Reshaping a minibinder against ribosomal protein S6 modification protein

The target is the ribosomal protein S6 modification protein from Corynebacterium.

Target sequence: MAGWIVVNHFYHSAKFAELHEWLLRAADQAGLKAQFVTNAQVQAQLERERPDWVVLWDKDVAVGRWLEARGVRCFNSAAAIEACDDKFRTYTCLLEAGIAQPDTMVVPLRFQPVAWQEQPFVDEAIEHFGLPVVVKESFGSFGAQVHLARTREDLVTWLGQLGARDGIVQEFVTESAGRDYRLQVIGDEVVATIERTAQPGEFRANLTHGGQARQVQATLEQERLAIAATRAVGAGFAGVDLLDGPDGPVVCEVNSNAHFVNMSRTTGIDIGRLIMEYVRDA

Starting binder sequence: SMKEELLELLEDLDENASEDNEDFMMLISSILYFLESDDFDEDSEEDKEKIRKLFEGLSKLMDEDDKELQKIFEKVRKMMSKMFGDDFSN

This is the structural model for those sequences.
Amino acid sequence: MAGWIVVNHFYHSAKFAELHEWLLRAADQAGLKAQFVTNAQVQAQLERERPDWVVLWDKDVAVGRWLEARGVRCFNSAAAIEACDDKFRTYTCLLEAGIAQPDTMVVPLRFQPVAWQEQPFVDEAIEHFGLPVVVKESFGSFGAQVHLARTREDLVTWLGQLGARDGIVQEFVTESAGRDYRLQVIGDEVVATIERTAQPGEFRANLTHGGQARQVQATLEQERLAIAATRAVGAGFAGVDLLDGPDGPVVCEVNSNAHFVNMSRTTGIDIGRLIMEYVRDA
Amino acid sequence: SMKEELLELLEDLDENASEDNEDFMMLISSILYFLESDDFDEDSEEDKEKIRKLFEGLSKLMDEDDKELQKIFEKVRKMMSKMFGDDFSN
């Protein structure tokens, strides 16, 4: 009967408020009764009433799992949100499904920061990938780092900045040179596609979020890849970022609960309504 | 006040940020939440350090290719330096 849109209690932003209000209107348009509940309120609120569904529009995997363990259905699921937020988990989900993506090595577990200059891993990674390579923090707090290592010294520096935190080293896809695609997947369908290009004179491939976005029609290969990637991480809906690789498109990221306001305005496609229709019919 | 001015600059930064840089938006939102909290004490060294760490994260996620965003970011950095210490350089 009634459902909850769960959002994070610990942030203020006009931009997120706009998205949250869009979801609330979309639920009404889909014939769903919805209310906001924050991640700080969820546990107490469940003692008073039980929702028929939860749209978990947050990164709070623990709250999602807490709800699911009590028989509450979350969209996306806690497992899907976690699989998308952990960059190495995304890699393994896609690998197991045979999905084209940049090749990746895991940074070995450490219990303390180490000096990487003399560690064989550095030379092994360079031998495997060549240079440049991308160093990413796998999963972490705000400010997760993504760095391009152009030299061995860069790689040592960026690995050192991880401290003891989890990280990955990943193939740099040079063919994409300042261009990528965002495909919004809902269920088994790509409902919207945009091409994003870096500002003129800027060549930071797949790390640039500025510049221009325009609606495009996804190719059949792009659509198949994005849908497969969404399924592989167990998400009901996701924003899938694709790069142009030497042998066709590759999946760069899978974003559970991708922010959709600008994409909906650019394309004229009401992504919020389509998400809530998916929740209704699931 | 300087706090009100900082809040307005952070809101401008949020408005101009790409929605595709979700971690950047979440950090702006976290700083706004913390600054507006009843428990925030601008004279507390502990609270200043929390702001410094959040801003450091924001700086790392800053899109260097977005010149308009950079202008707003520099205004935020300067205001933070005035309020919380000598210099928030990088």
């Amino acid at each position: 009967m009634a459902g909850w849109i769960v959002v994070n209690h610990f942030y203020h932003s006009a931009k997120f408020a706009e998205l949250h209000e869009w979801l609330l209107r979309a639920a009404d348009q889909a014939g769903l009764k919805a209310q906001f509940v924050t991640n700080a309120q969820v546990q107490a609120q469940l003692e008073r009433e039980r929702p028929d569904w939860v749209v978990l529009w947050d990164k709070d995997v623990a709250v999602g799992r807490w709800l699911e363990a009590r028989g509450v259905r979350c969209f996306n699921s806690a497992a899907a949100i976690e699989a998308c937020d952990d960059k190495f988990r995304t890699y393994t989900c896609l690998l197991e499904a045979g999905i084209a993506q940049p090749d990746t090595m895991v940074v070995p577990l450490r219990f303390q920061p180490v000096a990487w200059q003399e560690q064989p891993f550095v030379d092994e990674a360079i031998e495997h990938f060549g240079l440049p390579v991308v160093v990413k923090e796998s999963f972490g707090s705000f400010g997760a780092q993504v760095h391009l290592a152009r030299t061995r010294e860069d790689l040592v520096t960026w690995l050192g900045q991880l401290g003891a935190r989890d990280g990955i080293v990943q193939e740099f896809v040079t063919e994409s040179a300042g261009r990528d695609y965002r495909l919004q997947v809902i269920g088994d369908e790509v409902v919207a596609t945009i091409e994003r290009t870096a500002q003129p004179g800027e060549f930071r491939a797949n790390l640039t979020h500025g510049g221009q976005a325009r609606q495009v029609q996804a190719t059949l290969e792009q659509e198949r890849l994005a849908i497969a990637a969404t399924r592989a991480v167990g998400a009901g809906f996701a924003g899938v970022d694709l790069l142009d690789g030497p042998d066709g498109p590759v999946v760069c990221e899978v974003n559970s609960n991708a922010h959709f306001v600008n994409m909906s305005r650019t394309t004229g496609i009401d992504i919020g309504r389509l998400i809530m229709e998916y929740v209704r019919d699931a | 006040s300087m706090k009100e001015e900082l809040l307005e600059l952070l809101e401008d930064l949020d408005e101009n940020a790409s929605e595709d840089n979700e971690d950047f938006m979440m950090l702006i939102s976290s700083i706004l939440y913390f600054l507006e909290s009843d428990d925030f004490d601008e004279d507390s060294e502990e609270d200043k350090e929390k702001i410094r760490k959040l801003f450091e994260g924001l700086s790392k996620l800053m899109d260097e290719d977005d010149k308009e965003l950079q202008k707003i970011f520099e205004k935020v950095r300067k205001m933070m330096s005035k309020m919380f210490g000598d210099d928030f350089s990088n």

All structures and binding effects described here are inferred by computation, not observed in experiments.

The first mutant changes E to K at position 64 of the binder, a loop site with no steady target contact. The predicted call is worse binding, so the starting design remains the baseline. The lysine also finds no partner, and the contacts do not explain the loss.

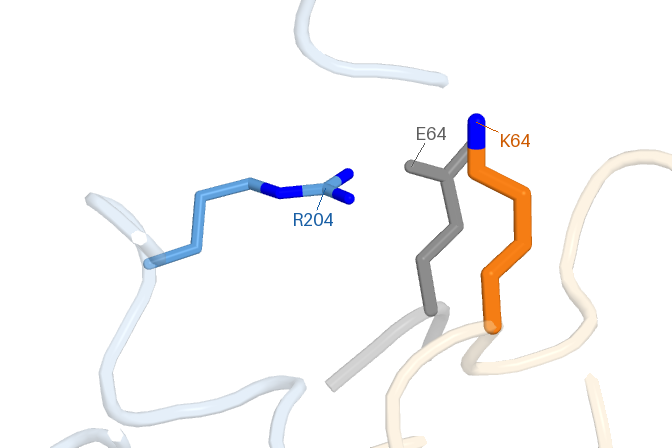
E to K at position 64 with target R204, showing the old side chain in gray, the new one in orange and the target in blue. These views use one predicted model apiece and draw its polar contacts as dashes; the text counts only contacts that most of the models share.

Consider E to D at position 22 in helix 2, where the glutamate grazes target N257. Modelled binding worsens, and the baseline stays. The aspartate forms a salt bridge with target K59, but binder S29 loses its backbone hydrogen bond to target H12, a loss that may outweigh the new charge pair.

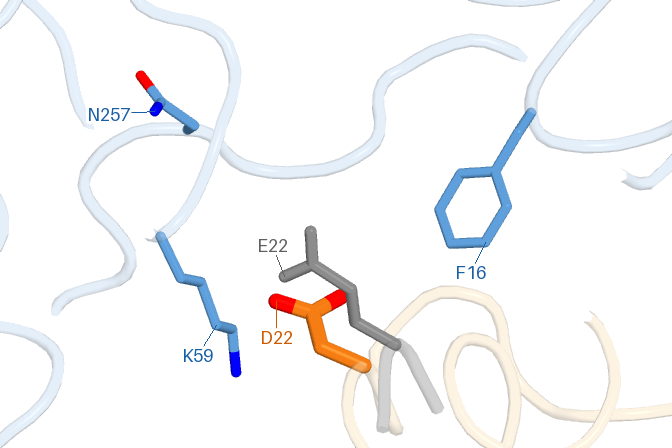
E to D at position 22, with target F16, K59 and N257.

Next come D to N at position 23, M to E at position 26 and L to I at position 32, all in helix 2. Binder D23 brushes target K59 and A144, M26 lies against target Y11, F16 and F142, and L32 rests on target H12. Owing to these substitutions, the predicted complex strengthens, and this becomes the baseline. Binder N23 meets target G143, while I32 still rests on the histidine. Binder E26 keeps target Y11 and F16 and adds a salt bridge to K59. Glutamate plausibly suits a site with aromatic rings beside a positive charge, though its contribution is not isolated.

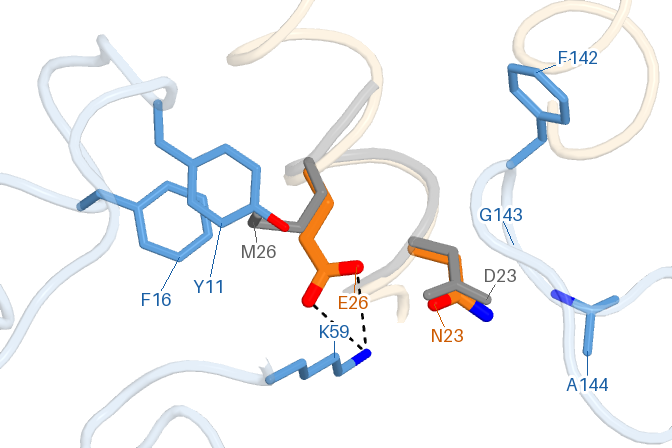
M to E at position 26 and D to N at position 23, with target Y11, F16, K59, F142, G143 and A144.

The next mutant combines D to Q at position 14, N to K at position 21 and Y to M at position 33. Binder D14 has a backbone hydrogen bond with target K15, N21 skims target H209, and Y33 leans on target H9 and F10. Predicted binding heads sharply downward, and the mutant is dropped. No reliable pose emerges to show which substitution does the damage.

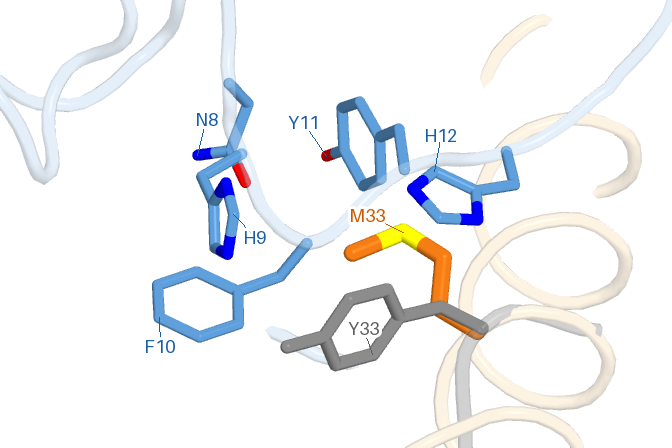
Y to M at position 33, overlaid on the earlier pose, with target H9, F10, Y11 and H12.

Now take D to N at position 14, S to T at position 30 and E to I at position 36. Binder D14 holds target K15, S30 lightly touches target F10 and Y11, and E36 hydrogen-bonds to target H12. The computed call is far worse, and the baseline stands. The binder cannot be placed confidently, leaving the cause open.

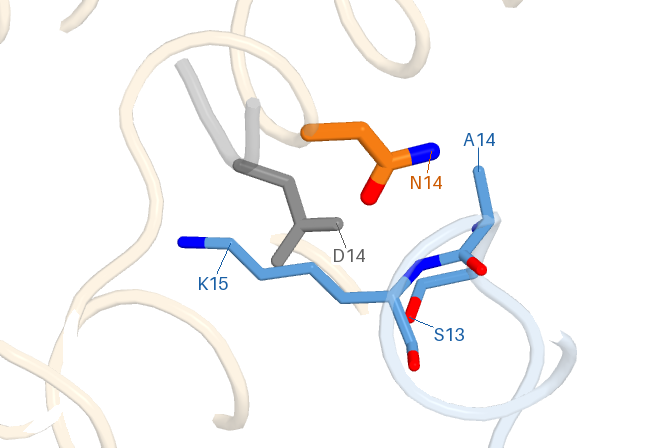
D to N at position 14, overlaid on the earlier pose, with target S13, A14 and K15.

Consider N to D at position 21, a loop residue that just reaches target H209. Predicted binding improves, and the substitution is kept. The aspartate has no steady contact itself, but binder E11 now meets target A14, and binder D14 and E22 form salt bridges with target K15 and K59, respectively. The benefit is probably indirect, perhaps through the loop's positioning of its flanking helices.

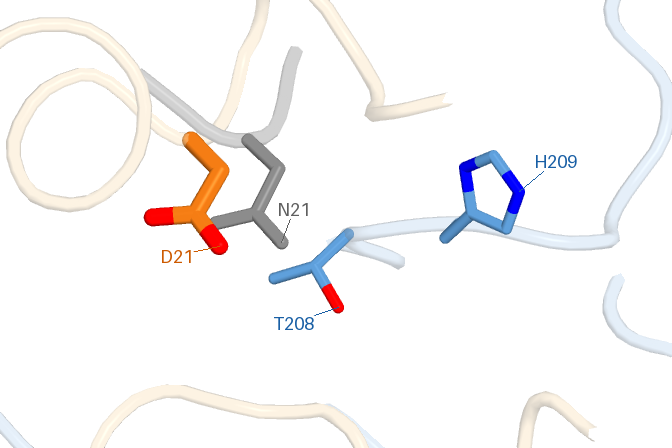
N to D at position 21, with target T208 and H209.

The following mutant carries E to K at position 15, S to A at position 29 and E to R at position 56. Binder E15 grazes target K15, and binder E56 has no stable partner. Binder S29 nestles against target Y11, H12 and F16, hydrogen-bonding to S13 and the H12 backbone. With these substitutions, the modelled complex strengthens, and all are carried forward. Alanine keeps the packing and backbone bond, suggesting that the serine hydroxyl is dispensable. The other two sites gain no contacts, while binder L54 now reaches target F142. No single substitution can take the credit.

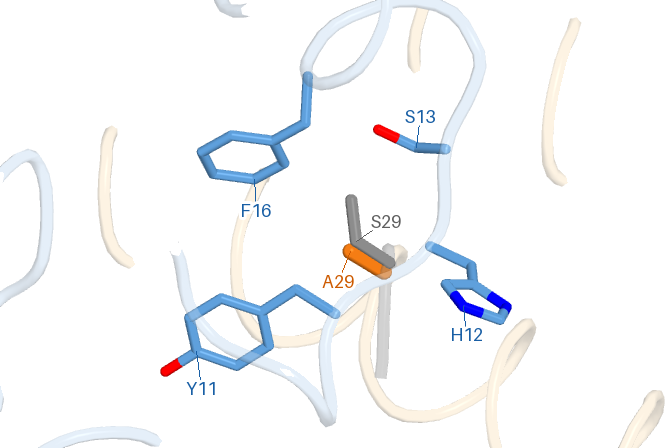
S to A at position 29, with target Y11, H12, S13 and F16.

Next is E to D at position 36, where the glutamate now only brushes target H12. Predicted binding moves in neither direction, so the baseline is retained. The shorter aspartate has no steady contact, and binder D20 gains packing against target R196. The faint histidine contact apparently contributes little.

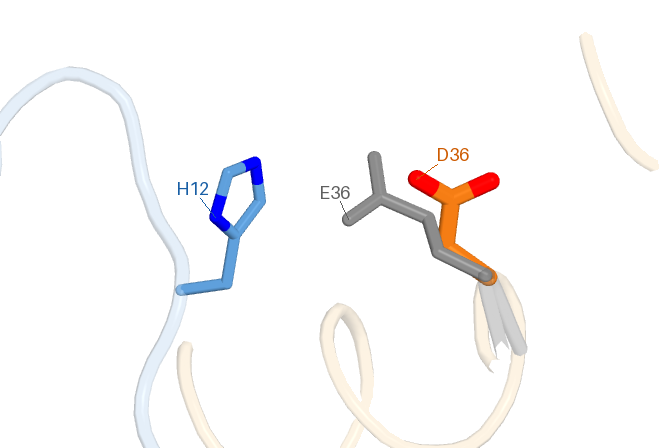
E to D at position 36, with target H12.

Now combine E to D at position 19, M to L at position 25 and E to K at position 68. Binder E19 lies along target H259 to N262 and hydrogen-bonds to the backbone of V261, N262 and M263. Binder M25 touches target K15, F16 and H259, while binder E68 has no regular contact. The predicted call is worse, and none is kept. Binder D19 pairs with target K15 but retains only the N262 backbone bond, and L25 loses target H259. Binder E11 also loses its packing, and D14 its salt bridge. Aspartate may be too short to engage that backbone stretch fully.

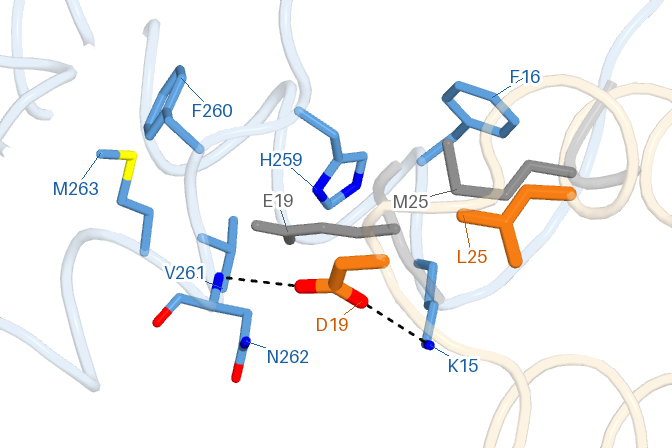
E to D at position 19 and M to L at position 25, with target K15, F16 and H259 to M263.

Consider E to N at position 22, A to Y at position 29 and D to Q at position 66. Binder E22 pairs with target K59, A29 sits against target Y11, H12 and F16, and D66 skims target E202 and G210. Expected binding worsens greatly, and the mutant is set aside. There is no dependable pose, but tyrosine could crowd a spot where the two backbones meet, and asparagine cannot form a salt bridge.

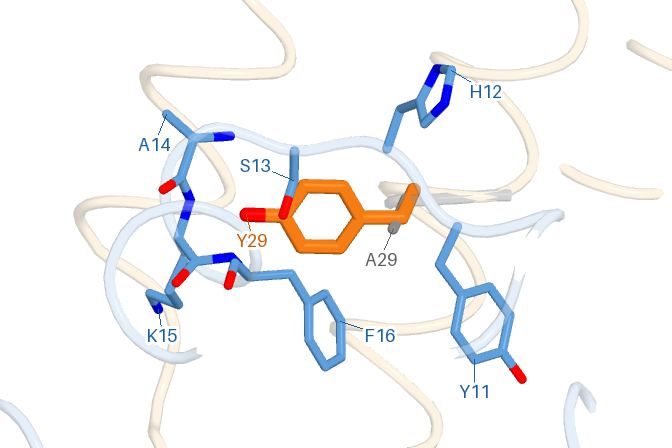
A to Y at position 29, overlaid on the earlier pose, with target Y11 to F16.

In helix 3, L to E at position 54 replaces a side chain resting on target F142. The predicted complex holds about as before, and the baseline keeps leucine. Glutamate only grazes the ring, and binder Y33 loses target H12, while binder S30 and L61 gain target Y11 and G143, respectively. The leucine contact seems either minor or easily compensated.

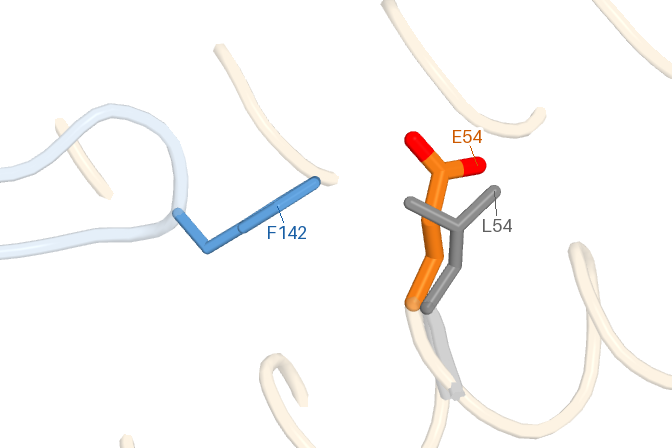
L to E at position 54, with target F142.

Another mutant joins D to E at position 14, A to E at position 29 and S to L at position 30. Binder D14 forms a salt bridge with target K15, A29 bonds to the target H12 backbone, and S30 brushes target F10, Y11 and F142. Computed binding turns steeply downward, so the baseline is unchanged. No trustworthy pose is found. Every replacement is larger, making crowding a possible cause.

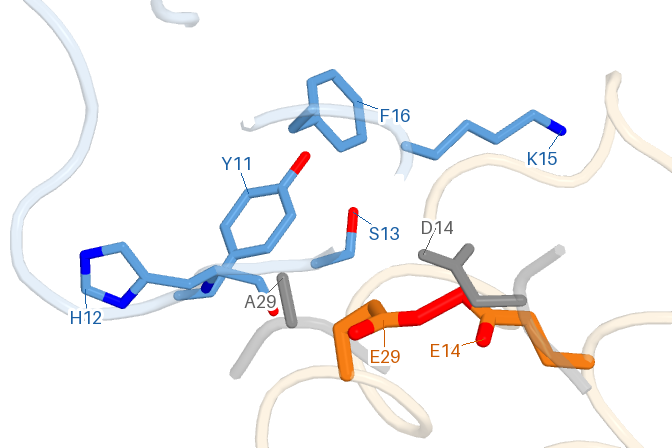
A to E at position 29 and D to E at position 14, with target Y11, H12, S13, K15 and F16.

Now E to D at position 19 comes with L to E at position 61 and D to M at position 66. Binder E19 grips the target backbone from V261 to M263, L61 rests on target Q145, and D66 grazes target E202 and G210. The modelled call is worse, and the mutant is discarded. Binder M66 packs along target T208 to G210, but E61 makes only glancing contacts and D65 leaves target E202. Binder D19 again gives up backbone bonds while pairing with target K15, probably a poor exchange.

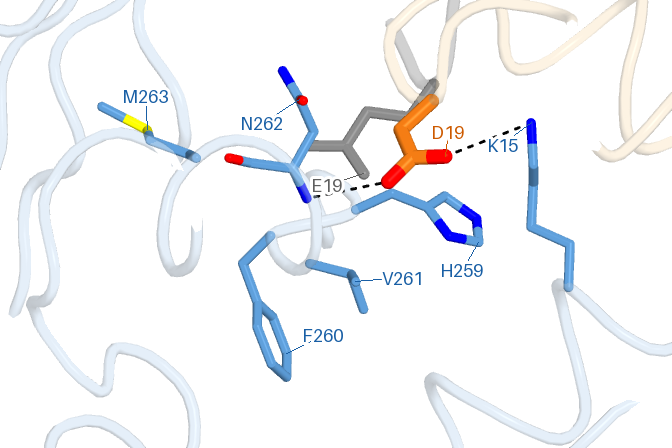
E to D at position 19, with target K15 and H259 to M263.

Consider E to L at position 19, E to A at position 22 and L to K at position 61. The original residues engage the target's V261 to M263 backbone, K59 and Q145, respectively. Predicted binding becomes much worse, and the baseline stays. The pose is uncertain, but neither leucine nor alanine can reproduce a carboxylate's polar bonds, which may explain the drop.

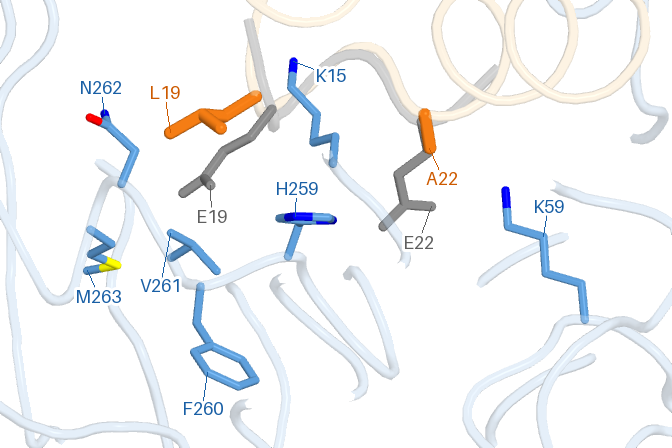
E to L at position 19 and E to A at position 22, overlaid on the earlier pose, with target K15, K59 and H259 to M263.

Next are E to A at position 11, A to G at position 17 and E to D at position 36. Binder E11 touches target S13 and bonds to the A14 backbone, A17 has a backbone hydrogen bond with target K15, and E36 skims target H12. Owing to this combination, the modelled complex weakens greatly, and it is not adopted. No clear pose results. Since the substitution at 36 is about neutral alone, suspicion falls on the missing glutamate at 11 or on glycine loosening the loop.

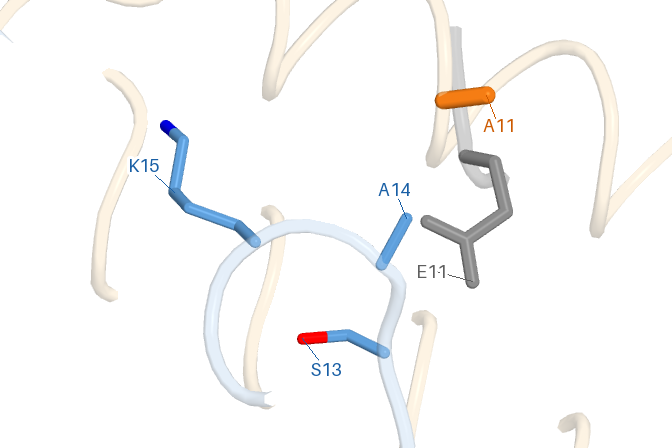
E to A at position 11, overlaid on the earlier pose, with target S13, A14 and K15.

Take A to D at position 17, S to N at position 18 and I to E at position 32. Binder A17 bonds to target K15, S18 brushes target K15 and T208, and I32 lies on target H12 and S13. The predicted direction is strongly downward, and the baseline remains. Binder D17 keeps its backbone bond, N18 adds one with target N262, and E22 reaches target H259. However, binder E32 scarcely touches its neighbors, E11 loses its packing and D14 its salt bridge. A looser hold on target H12 to K15 likely outweighs the gains.

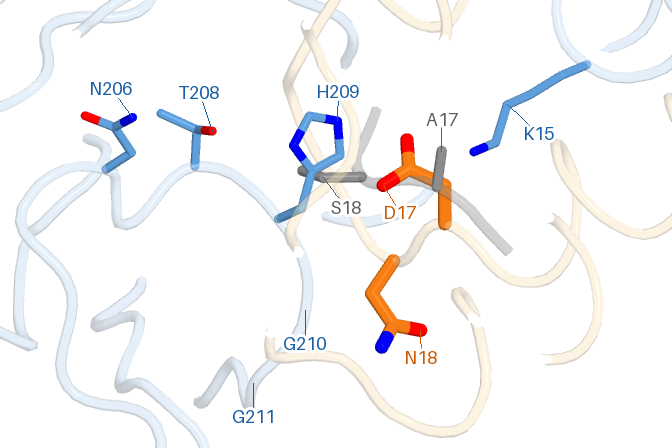
S to N at position 18 and A to D at position 17, with target K15, N206 and T208 to G211.

Here E to D at position 19 accompanies N to D at position 23 and K to N at position 60. Binder E19 bonds to the target backbone at V261 to M263, N23 does so at target A144, and K60 leans on target Q145. The computed call is worse, and none is retained. Binder D19 and D23 pair with target K15 and K59, respectively, but of those backbone bonds only the one to N262 survives, and binder N60 has no steady contact. New salt bridges again seem not to repay lost backbone bonds.

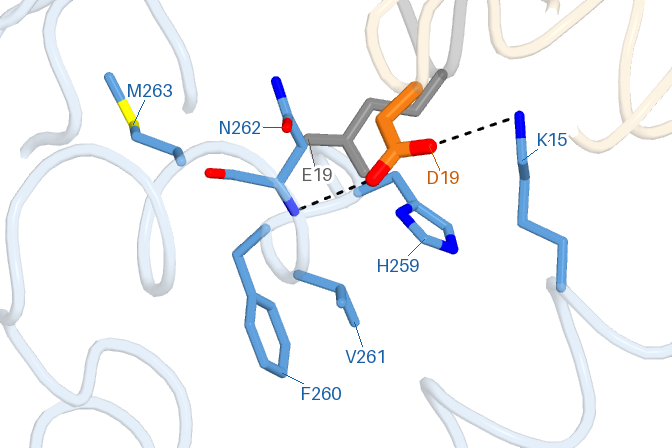
E to D at position 19, with target K15 and H259 to M263.

The best design is predicted to bind far better than the start. It carries E to K at position 15, N to D at position 21, D to N at position 23, M to E at position 26, S to A at position 29, L to I at position 32 and E to R at position 56.

Final binder sequence: SMKEELLELLEDLDKNASEDDENFMELIASIIYFLESDDFDEDSEEDKEKIRKLFRGLSKLMDEDDKELQKIFEKVRKMMSKMFGDDFSN

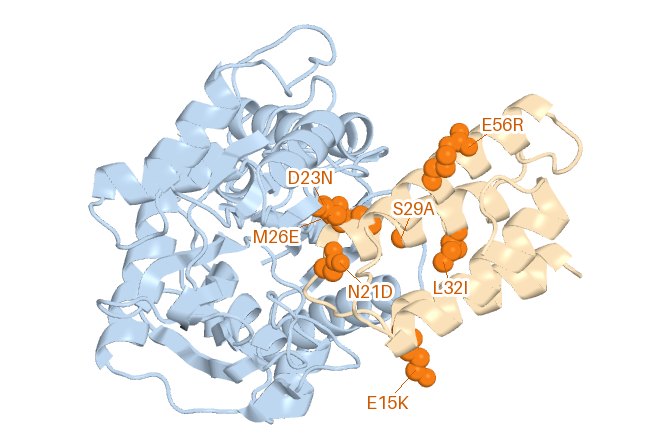
The final complex, with the target pale blue, the binder pale orange and side chains that differ from the start as orange spheres.

The predictions favor a binder that fits closely along target H9 to F16. In helix 2, that means a small residue at 29, where the backbones meet, with hydrophobic or aromatic packing from M25, I32 and Y33. Binder E11, D14 and A17 extend this hold across target S13 to K15, while binder L27 covers target F142.

They also favor well-placed polar groups: glutamate at 19 for the target's V261 to M263 backbone, aspartate at 20 for target R182 and R196, glutamates at 22 and 26 for target K59, and asparagine at 23 for target A144. Aspartate at 21 appears to help indirectly. The models argue against shortening the glutamates at 19 and 22, putting bulk at 29, or trading backbone hydrogen bonds for salt bridges, although much of that evidence comes from combined substitutions.